# Designing a Minibinder Against Sphingomonas RelE

A protein surface that mixes greasy and charged side chains poses a chemical problem: a binder must cover the hydrocarbon without stranding polar groups away from water. Such is the largely helical site considered here, on the addiction module toxin RelE from an unclassified Sphingomonas. Every structure and binding outcome below is calculated, and none is measured.

The target sequence, possibly a single domain, is: MPGLIWTASALRDLADLDTYLIEQDAGSSAVRILDSVSAAAGRLCEYPGIGRSLGENVRVWRVFGTPYVLLYTIEQEEVAIVRVLHERRNWRDDGFSRA

The 92-residue starting minibinder is: MPDYAAMVRDASPDEAQIIYFAIDLSLPPEEAAPFLLRVFRRLLELIRGGSERARRLLFHHAEAKDPGSGFQAIPPEERREILEEARALARR

In silico complex, binder last:
Amino acid sequence: MPGLIWTASALRDLADLDTYLIEQDAGSSAVRILDSVSAAAGRLCEYPGIGRSLGENVRVWRVFGTPYVLLYTIEQEEVAIVRVLHERRNWRDDGFSRA
Amino acid sequence: MPDYAAMVRDASPDEAQIIYFAIDLSLPPEEAAPFLLRVFRRLLELIRGGSERARRLLFHHAEAKDPGSGFQAIPPEERREILEEARALARR
């Protein structure tokens, strides 16, 4: 099974998300979102190709049940999570949402 | 492997939070535990120095009820000692 790497940028994204939710008195939501993010990353290790390709070796995968997506790359049997981003609003106009 | 002990020694609250995630997401619990303990000890030092942000971070991570959280990798006695000291400092 491919290894999982969290890049410095992805770790900063996680820290910013955590801080934002703590500041909104939403700490329990932060825990649930981070659990969902971690589970989604594990799923990508099982099925690295399931995310939508964005070109330039970058793929995107939606974290089910949250407003977040993972941007990641696949390099020599490793899945590298590059970013943890709030989903784009206009994705719905194409009529597809991956679950 | 990154030298987490050196990274934690002088970490700011924000750096400690980033290091926490790096350790928690990269290592299995038994390997993570001694490094996570250093992170929480550093947060206590920052709280003693007056950091409100370190206090909020410590309680957020230490009081999370998620059994998979990184804090839960720390042995129970050390977890209890960390919370006891943090609570004592919060009362000052």

Each variant is compared with the parent sequence, the best design up to that point, and all replacements are in the binder. The starting design has no reliably modelled position on the target, so its contacts are unknown.

## The binder's second and fourth helices

The first variant has arginine in place of Gln17 and alanine in place of Leu25, both on helix 2. Predicted binding is reduced. No convincing complex forms, so contacts offer no explanation.

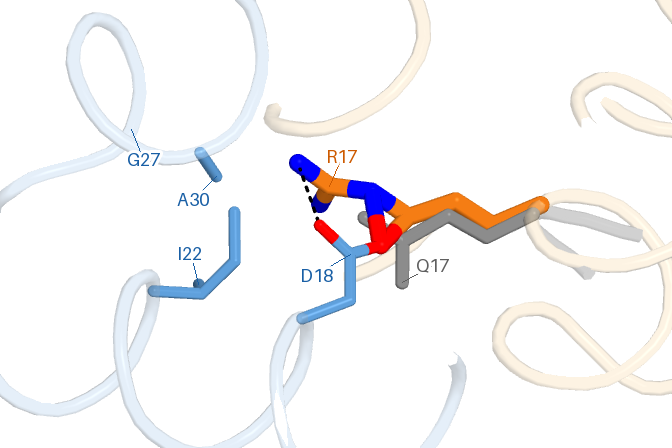
Arginine replacing Gln17 near target Asp18, Ile22, Gly27 and Ala30, with the old binder laid onto the new pose, the old side chain gray, the new one orange and target residues blue. Throughout, dashed lines are the polar contacts of just the one model drawn; the text counts only contacts that most of the models share.

With aspartate in place of Phe21 on helix 2 and tyrosine in place of His61 on helix 4, predicted binding is also reduced. The binder's placement remains uncertain.

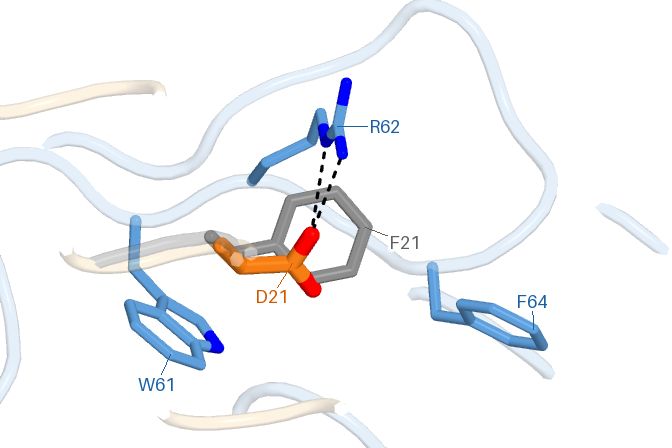
Aspartate replacing Phe21 near target Trp61, Arg62 and Phe64, with the old binder laid onto the new pose.

Asparagine in place of Gln17 shortens an amide side chain, while leucine in place of His60 removes a polar ring from helix 4. The pair reduces predicted binding, again without a dependable pose.

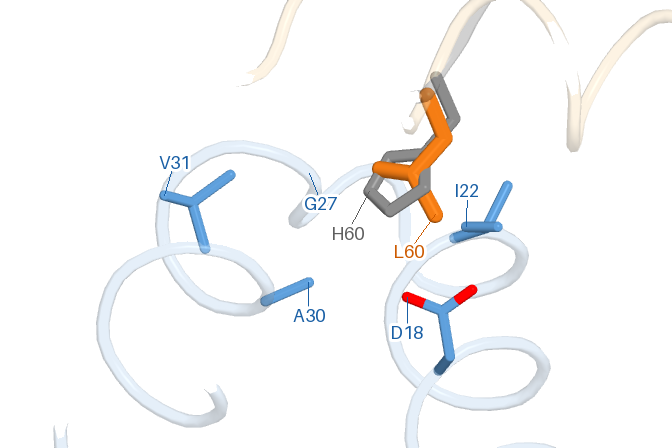
Leucine replacing His60, with target Asp18, Ile22 and Val31.

Next come arginine in place of His60 and glutamate in place of Asp66, in the loop after helix 4. Predicted binding is reduced, and the complex is too uncertain to say why.

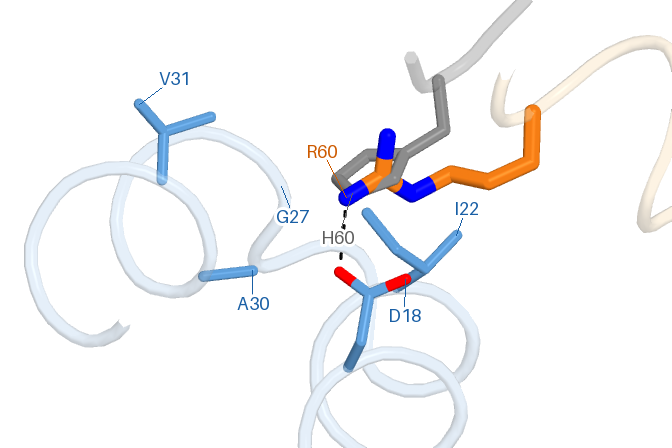
Arginine replacing His60, with target Asp18, Ile22 and Val31.

Threonine in place of Phe21 and phenylalanine in place of Leu25 move the aromatic ring one turn along helix 2. This reduces predicted binding and leaves the pose unresolved.

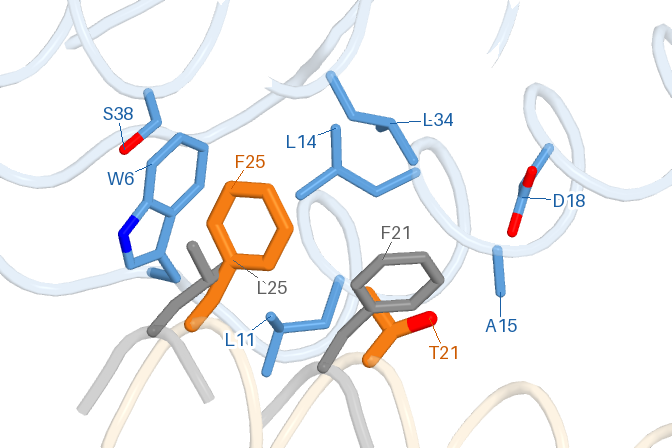
Threonine replacing Phe21 and phenylalanine replacing Leu25, with target Trp6, Leu11, Leu14 and Leu34.

Another variant has leucine in place of Phe21 and proline in place of Lys65, in the loop. Predicted binding is improved, and this becomes the parent sequence. A credible complex appears, with Leu21 against the target's Leu14, Ala15 and Leu34, a natural setting for a hydrocarbon side chain. Pro65 makes no consistent contact but may stiffen the loop. Either replacement could be responsible.

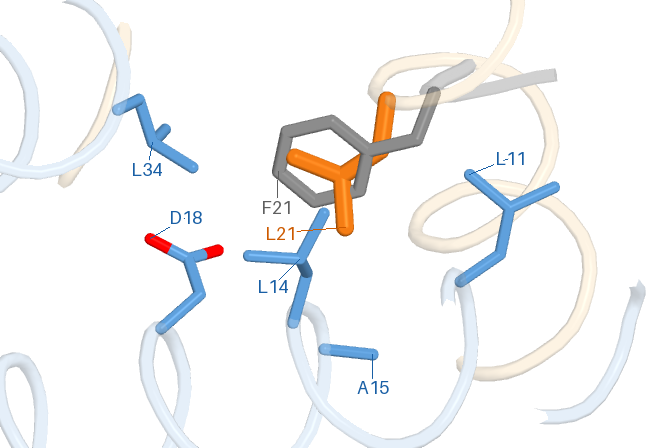
Leucine replacing Phe21, with target Leu14, Ala15 and Leu34.

## Helix 2 and the target's leucines

Tyrosine in place of Leu21 alters that nonpolar contact, and threonine in place of Ser26 changes a residue that grazes the target's Trp6. Predicted binding is greatly reduced, and the pose becomes unreliable. A hydroxyl may sit poorly among the leucines, or branched threonine may strain the helix.

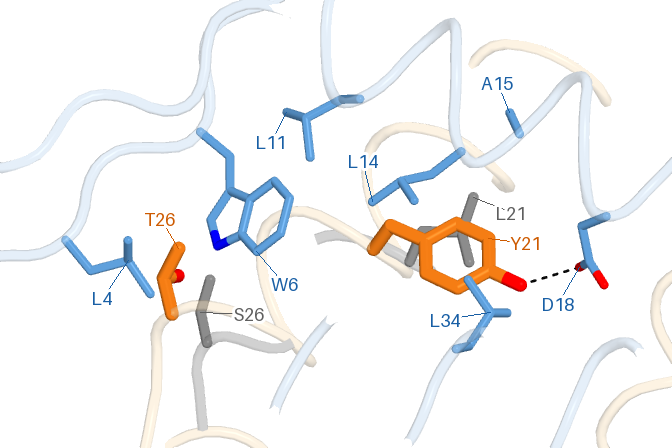
Tyrosine replacing Leu21 and threonine replacing Ser26, with target Trp6, Leu14, Ala15 and Leu34.

The binder's Gln17 rests on the target's Ala15 and hydrogen-bonds to its backbone and to target Asp18 and Thr19, while binder Asp66 lies against target Val31. With methionine in place of Gln17 and leucine in place of Asp66, predicted binding is reduced. Both keep the packing, but Gln17's hydrogen bonds vanish, as does one from binder His60 to target Asp18. A new salt bridge between binder Arg53 and target Glu23 apparently cannot compensate.

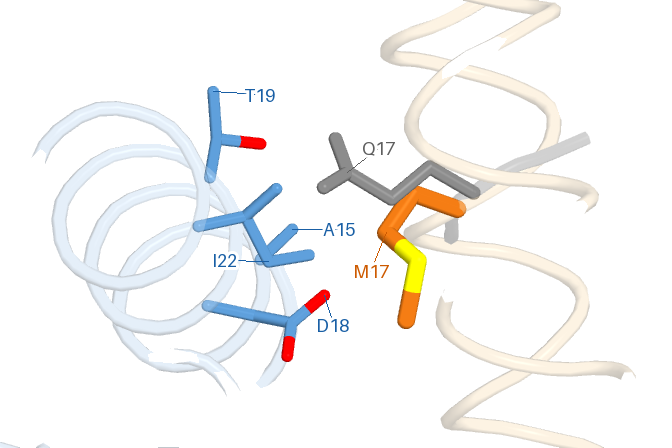
Methionine replacing Gln17, with target Ala15, Asp18 and Thr19.

The following variant has threonine in place of Ile18, which lies against the target's Leu11, and tryptophan in place of Gly68, a loop residue brushing target Val31. Predicted binding is sharply reduced, with no trustworthy pose left. Threonine offers less hydrocarbon, and tryptophan may not fit the loop's shape.

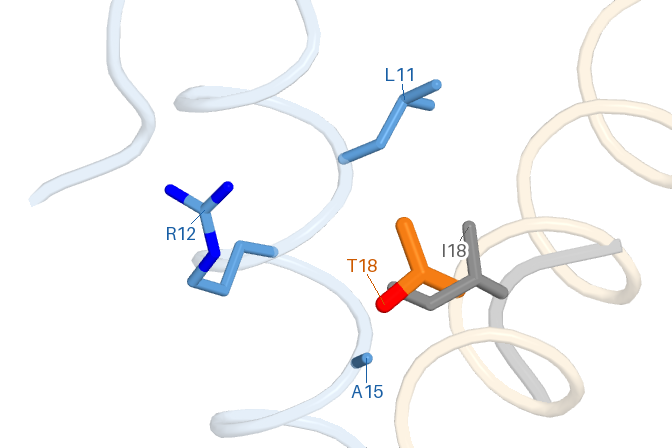
Threonine replacing Ile18, with target Leu11, Arg12 and Ala15.

Leucine in place of Ile18 revisits the Leu11 contact, alongside methionine in place of Leu57, which only skims the target's Asp18 and Ile22. These conservative replacements greatly reduce predicted binding, and the pose is lost. Both preserve nonpolar character, so shape may matter, at the interface or within the binder.

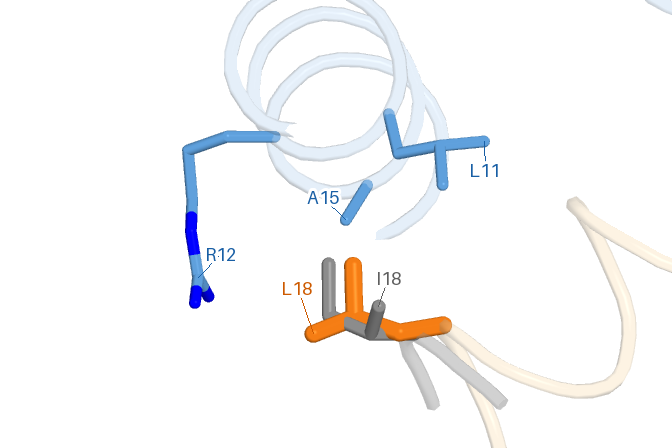
Leucine replacing Ile18, with target Leu11, Arg12 and Ala15.

Phenylalanine in place of Leu21 restores the original ring beside target Leu14, Ala15 and Leu34. It comes with arginine in place of Asp24, which has no regular target contact. Predicted binding is greatly improved, giving a new parent sequence.

Phe21 keeps leucine's partners and also reaches the target's Asp18. Arg24 lies along target Leu34 and forms a salt bridge with target Asp35, and binder Leu25 now meets Leu34 too. Arginine plausibly suits this border, offering a hydrocarbon stem to the leucine and a positive tip to the acid, though its share of the gain is not isolated. The starting design also has Phe21, so the ring alone cannot secure the pose.

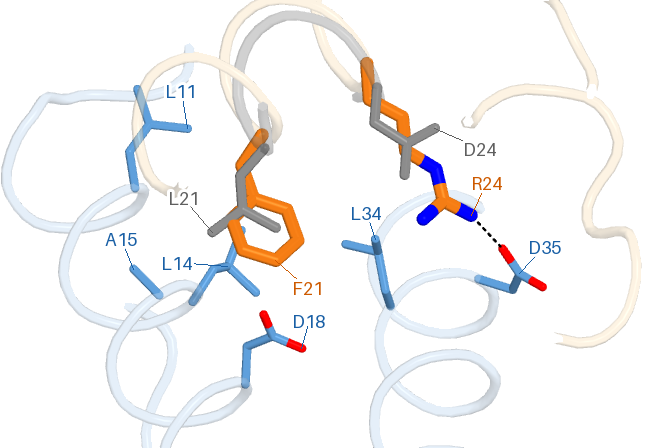
Phenylalanine replacing Leu21 and arginine replacing Asp24, with target Leu14, Asp18, Leu34 and Asp35.

Valine in place of Phe21 shrinks this broad contact, and histidine in place of Leu57 puts a polar ring at the fringe of target Asp18 and Ile22. Predicted binding is heavily reduced, and no dependable complex remains. Valine is probably too short to span the patch, although histidine could also disturb the binder's packing.

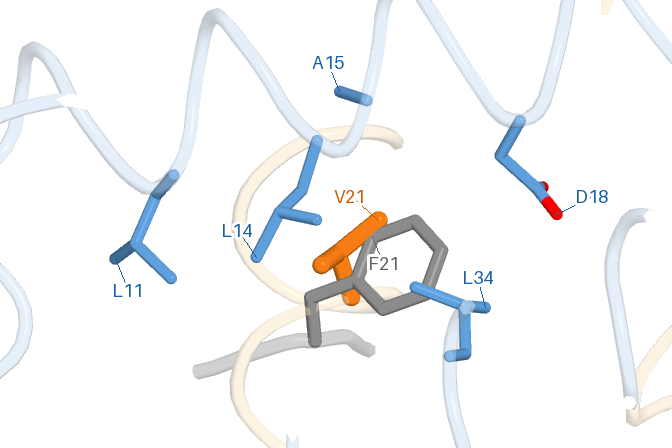
Valine replacing Phe21, with target Leu14, Ala15 and Leu34.

## Helix 4, the loops and the region around target Ile22

Tyrosine in place of Phe21 adds a hydroxyl to the ring on the leucine patch. Its partner is lysine in place of Arg56, which hydrogen-bonds to the backbone of the target's Ile22. Predicted binding is greatly reduced. Tyr21 gains a hydrogen bond to target Asp18 but leaves target Ala15, and Lys56 makes no lasting contact. Both Tyr21 variants fare badly, suggesting that the hydroxyl disrupts packing, but neither tests it alone.

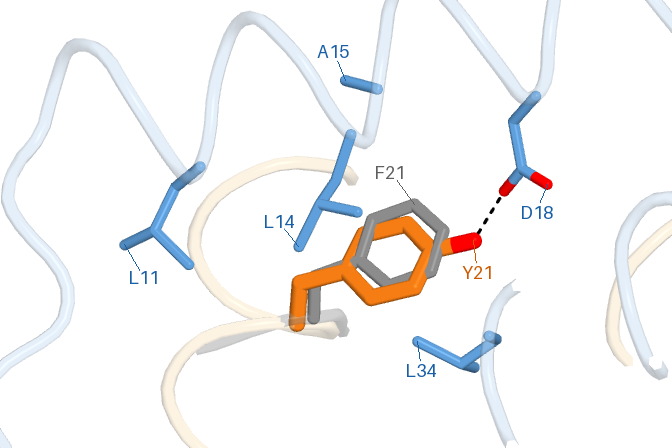
Tyrosine replacing Phe21, with target Leu14, Ala15, Asp18 and Leu34.

Lysine in place of Arg56, at the same backbone contact, now accompanies asparagine in place of Ala64, a loop residue just reaching target Val31. Predicted binding is again greatly reduced. Lys56 grazes target Ile22, Asn64 grazes target Gly27, Ser28 and Val31, and binder His60 settles against target Asp18. Farther away, binder Gln17 loses its backbone hydrogen bond and Arg24 its salt bridge, so the whole binder may have shifted. Lysine is common to both variants, which makes it a suspect without proving it.

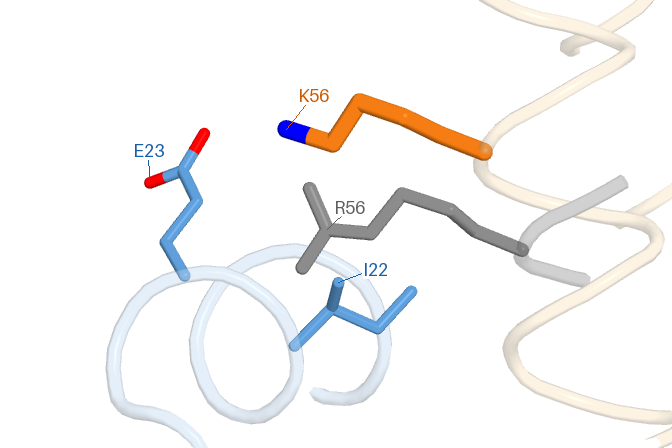
Lysine replacing Arg56, with target Ile22 and Glu23.

The binder's His60 hydrogen-bonds to target Asp18 and lies against target Ile22 and Gly27. With asparagine in place of His60 and tryptophan in place of Ala64, beside target Val31, predicted binding is essentially unchanged, and the parent sequence stays. Asn60 keeps the packing without the hydrogen bond, while Trp64 covers target Gly27, Ser28 and Val31. A loss and a gain may cancel, or both may matter little.

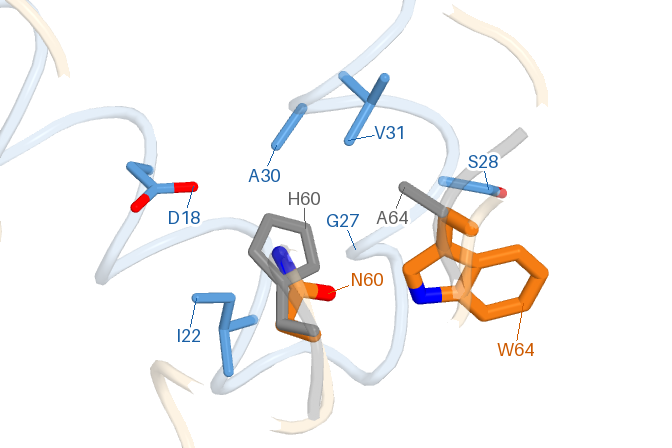
Asparagine replacing His60 and tryptophan replacing Ala64, with target Asp18, Ile22, Gly27, Ser28 and Val31.

Glutamate in place of Arg56 reverses the charge of the residue bonded to target Ile22's backbone. It comes with alanine in place of Glu31, on helix 3 and without a regular target contact. Predicted binding is improved, and both replacements enter the parent sequence. Glu56 rests against Ile22 without the hydrogen bond, so that bond appears dispensable. Ala31 makes no steady contact but might stabilize its helix. The contacts do not clearly explain the gain.

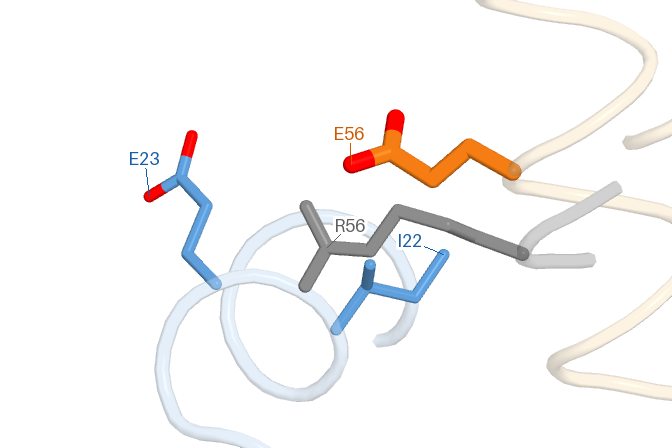
Glutamate replacing Arg56, with target Ile22 and Glu23.

Serine in place of Pro75, in a loop, and leucine in place of Ala90, on helix 5, change residues with no persistent target contact. Predicted binding is about the same, and neither is kept. Both stay off the interface, which probably explains the result, although binder Ile18 picks up a contact with target Arg12.

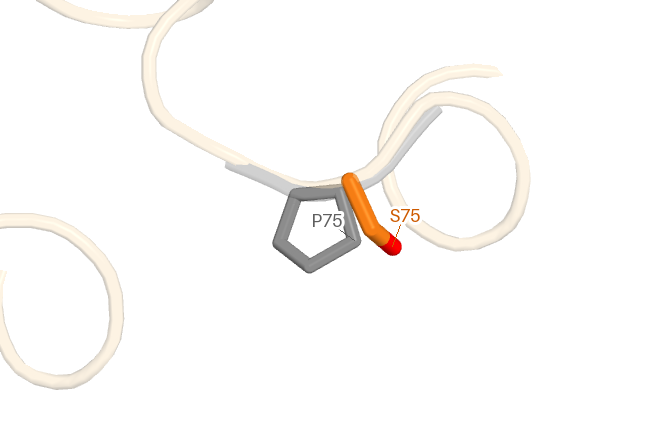
Serine replacing Pro75, with no target residue close enough to be drawn.

## The whole interface

The best design combines Arg24, Ala31, Glu56 and Pro65. Its predicted binding is greatly improved over the start, and its interface is modelled with confidence.

Its sequence is: MPDYAAMVRDASPDEAQIIYFAIRLSLPPEAAAPFLLRVFRRLLELIRGGSERARELLFHHAEAPDPGSGFQAIPPEERREILEEARALARR

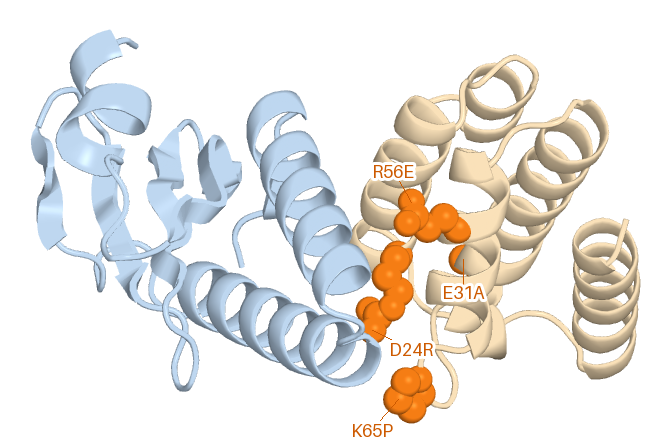
The final complex, with the target pale blue, the binder pale orange and side chains that differ from the start as orange spheres.

The predictions favor a nonpolar face on the binder's helix 2, with Phe21 over target Leu14, Ala15 and Leu34, Ala22 against target Leu11, and Leu25 against target Trp6 and Leu34. Position 21 appears to need a large hydrophobic side chain, and variants with small or polar residues there, or with tyrosine, all lose ground.

Around that face, the modelled complex favors matched polar groups. The binder's Gln17, His60 and His61 hydrogen-bond to target Asp18, its Gln17 and Arg53 to target Thr19, and its long, positive Arg24 pairs with target Asp35. At the edge, binder Glu56 and His60 cover target Ile22, Pro65 meets target Ser28, and Asp66 meets target Val31, although Asp66 sits near the like charge of target Asp35.

With the caution that every replacement is tested in a pair, the predictions favor keeping the amide of Gln17 and the shapes of Ile18 and Leu57, and avoiding lysine at binder position 56.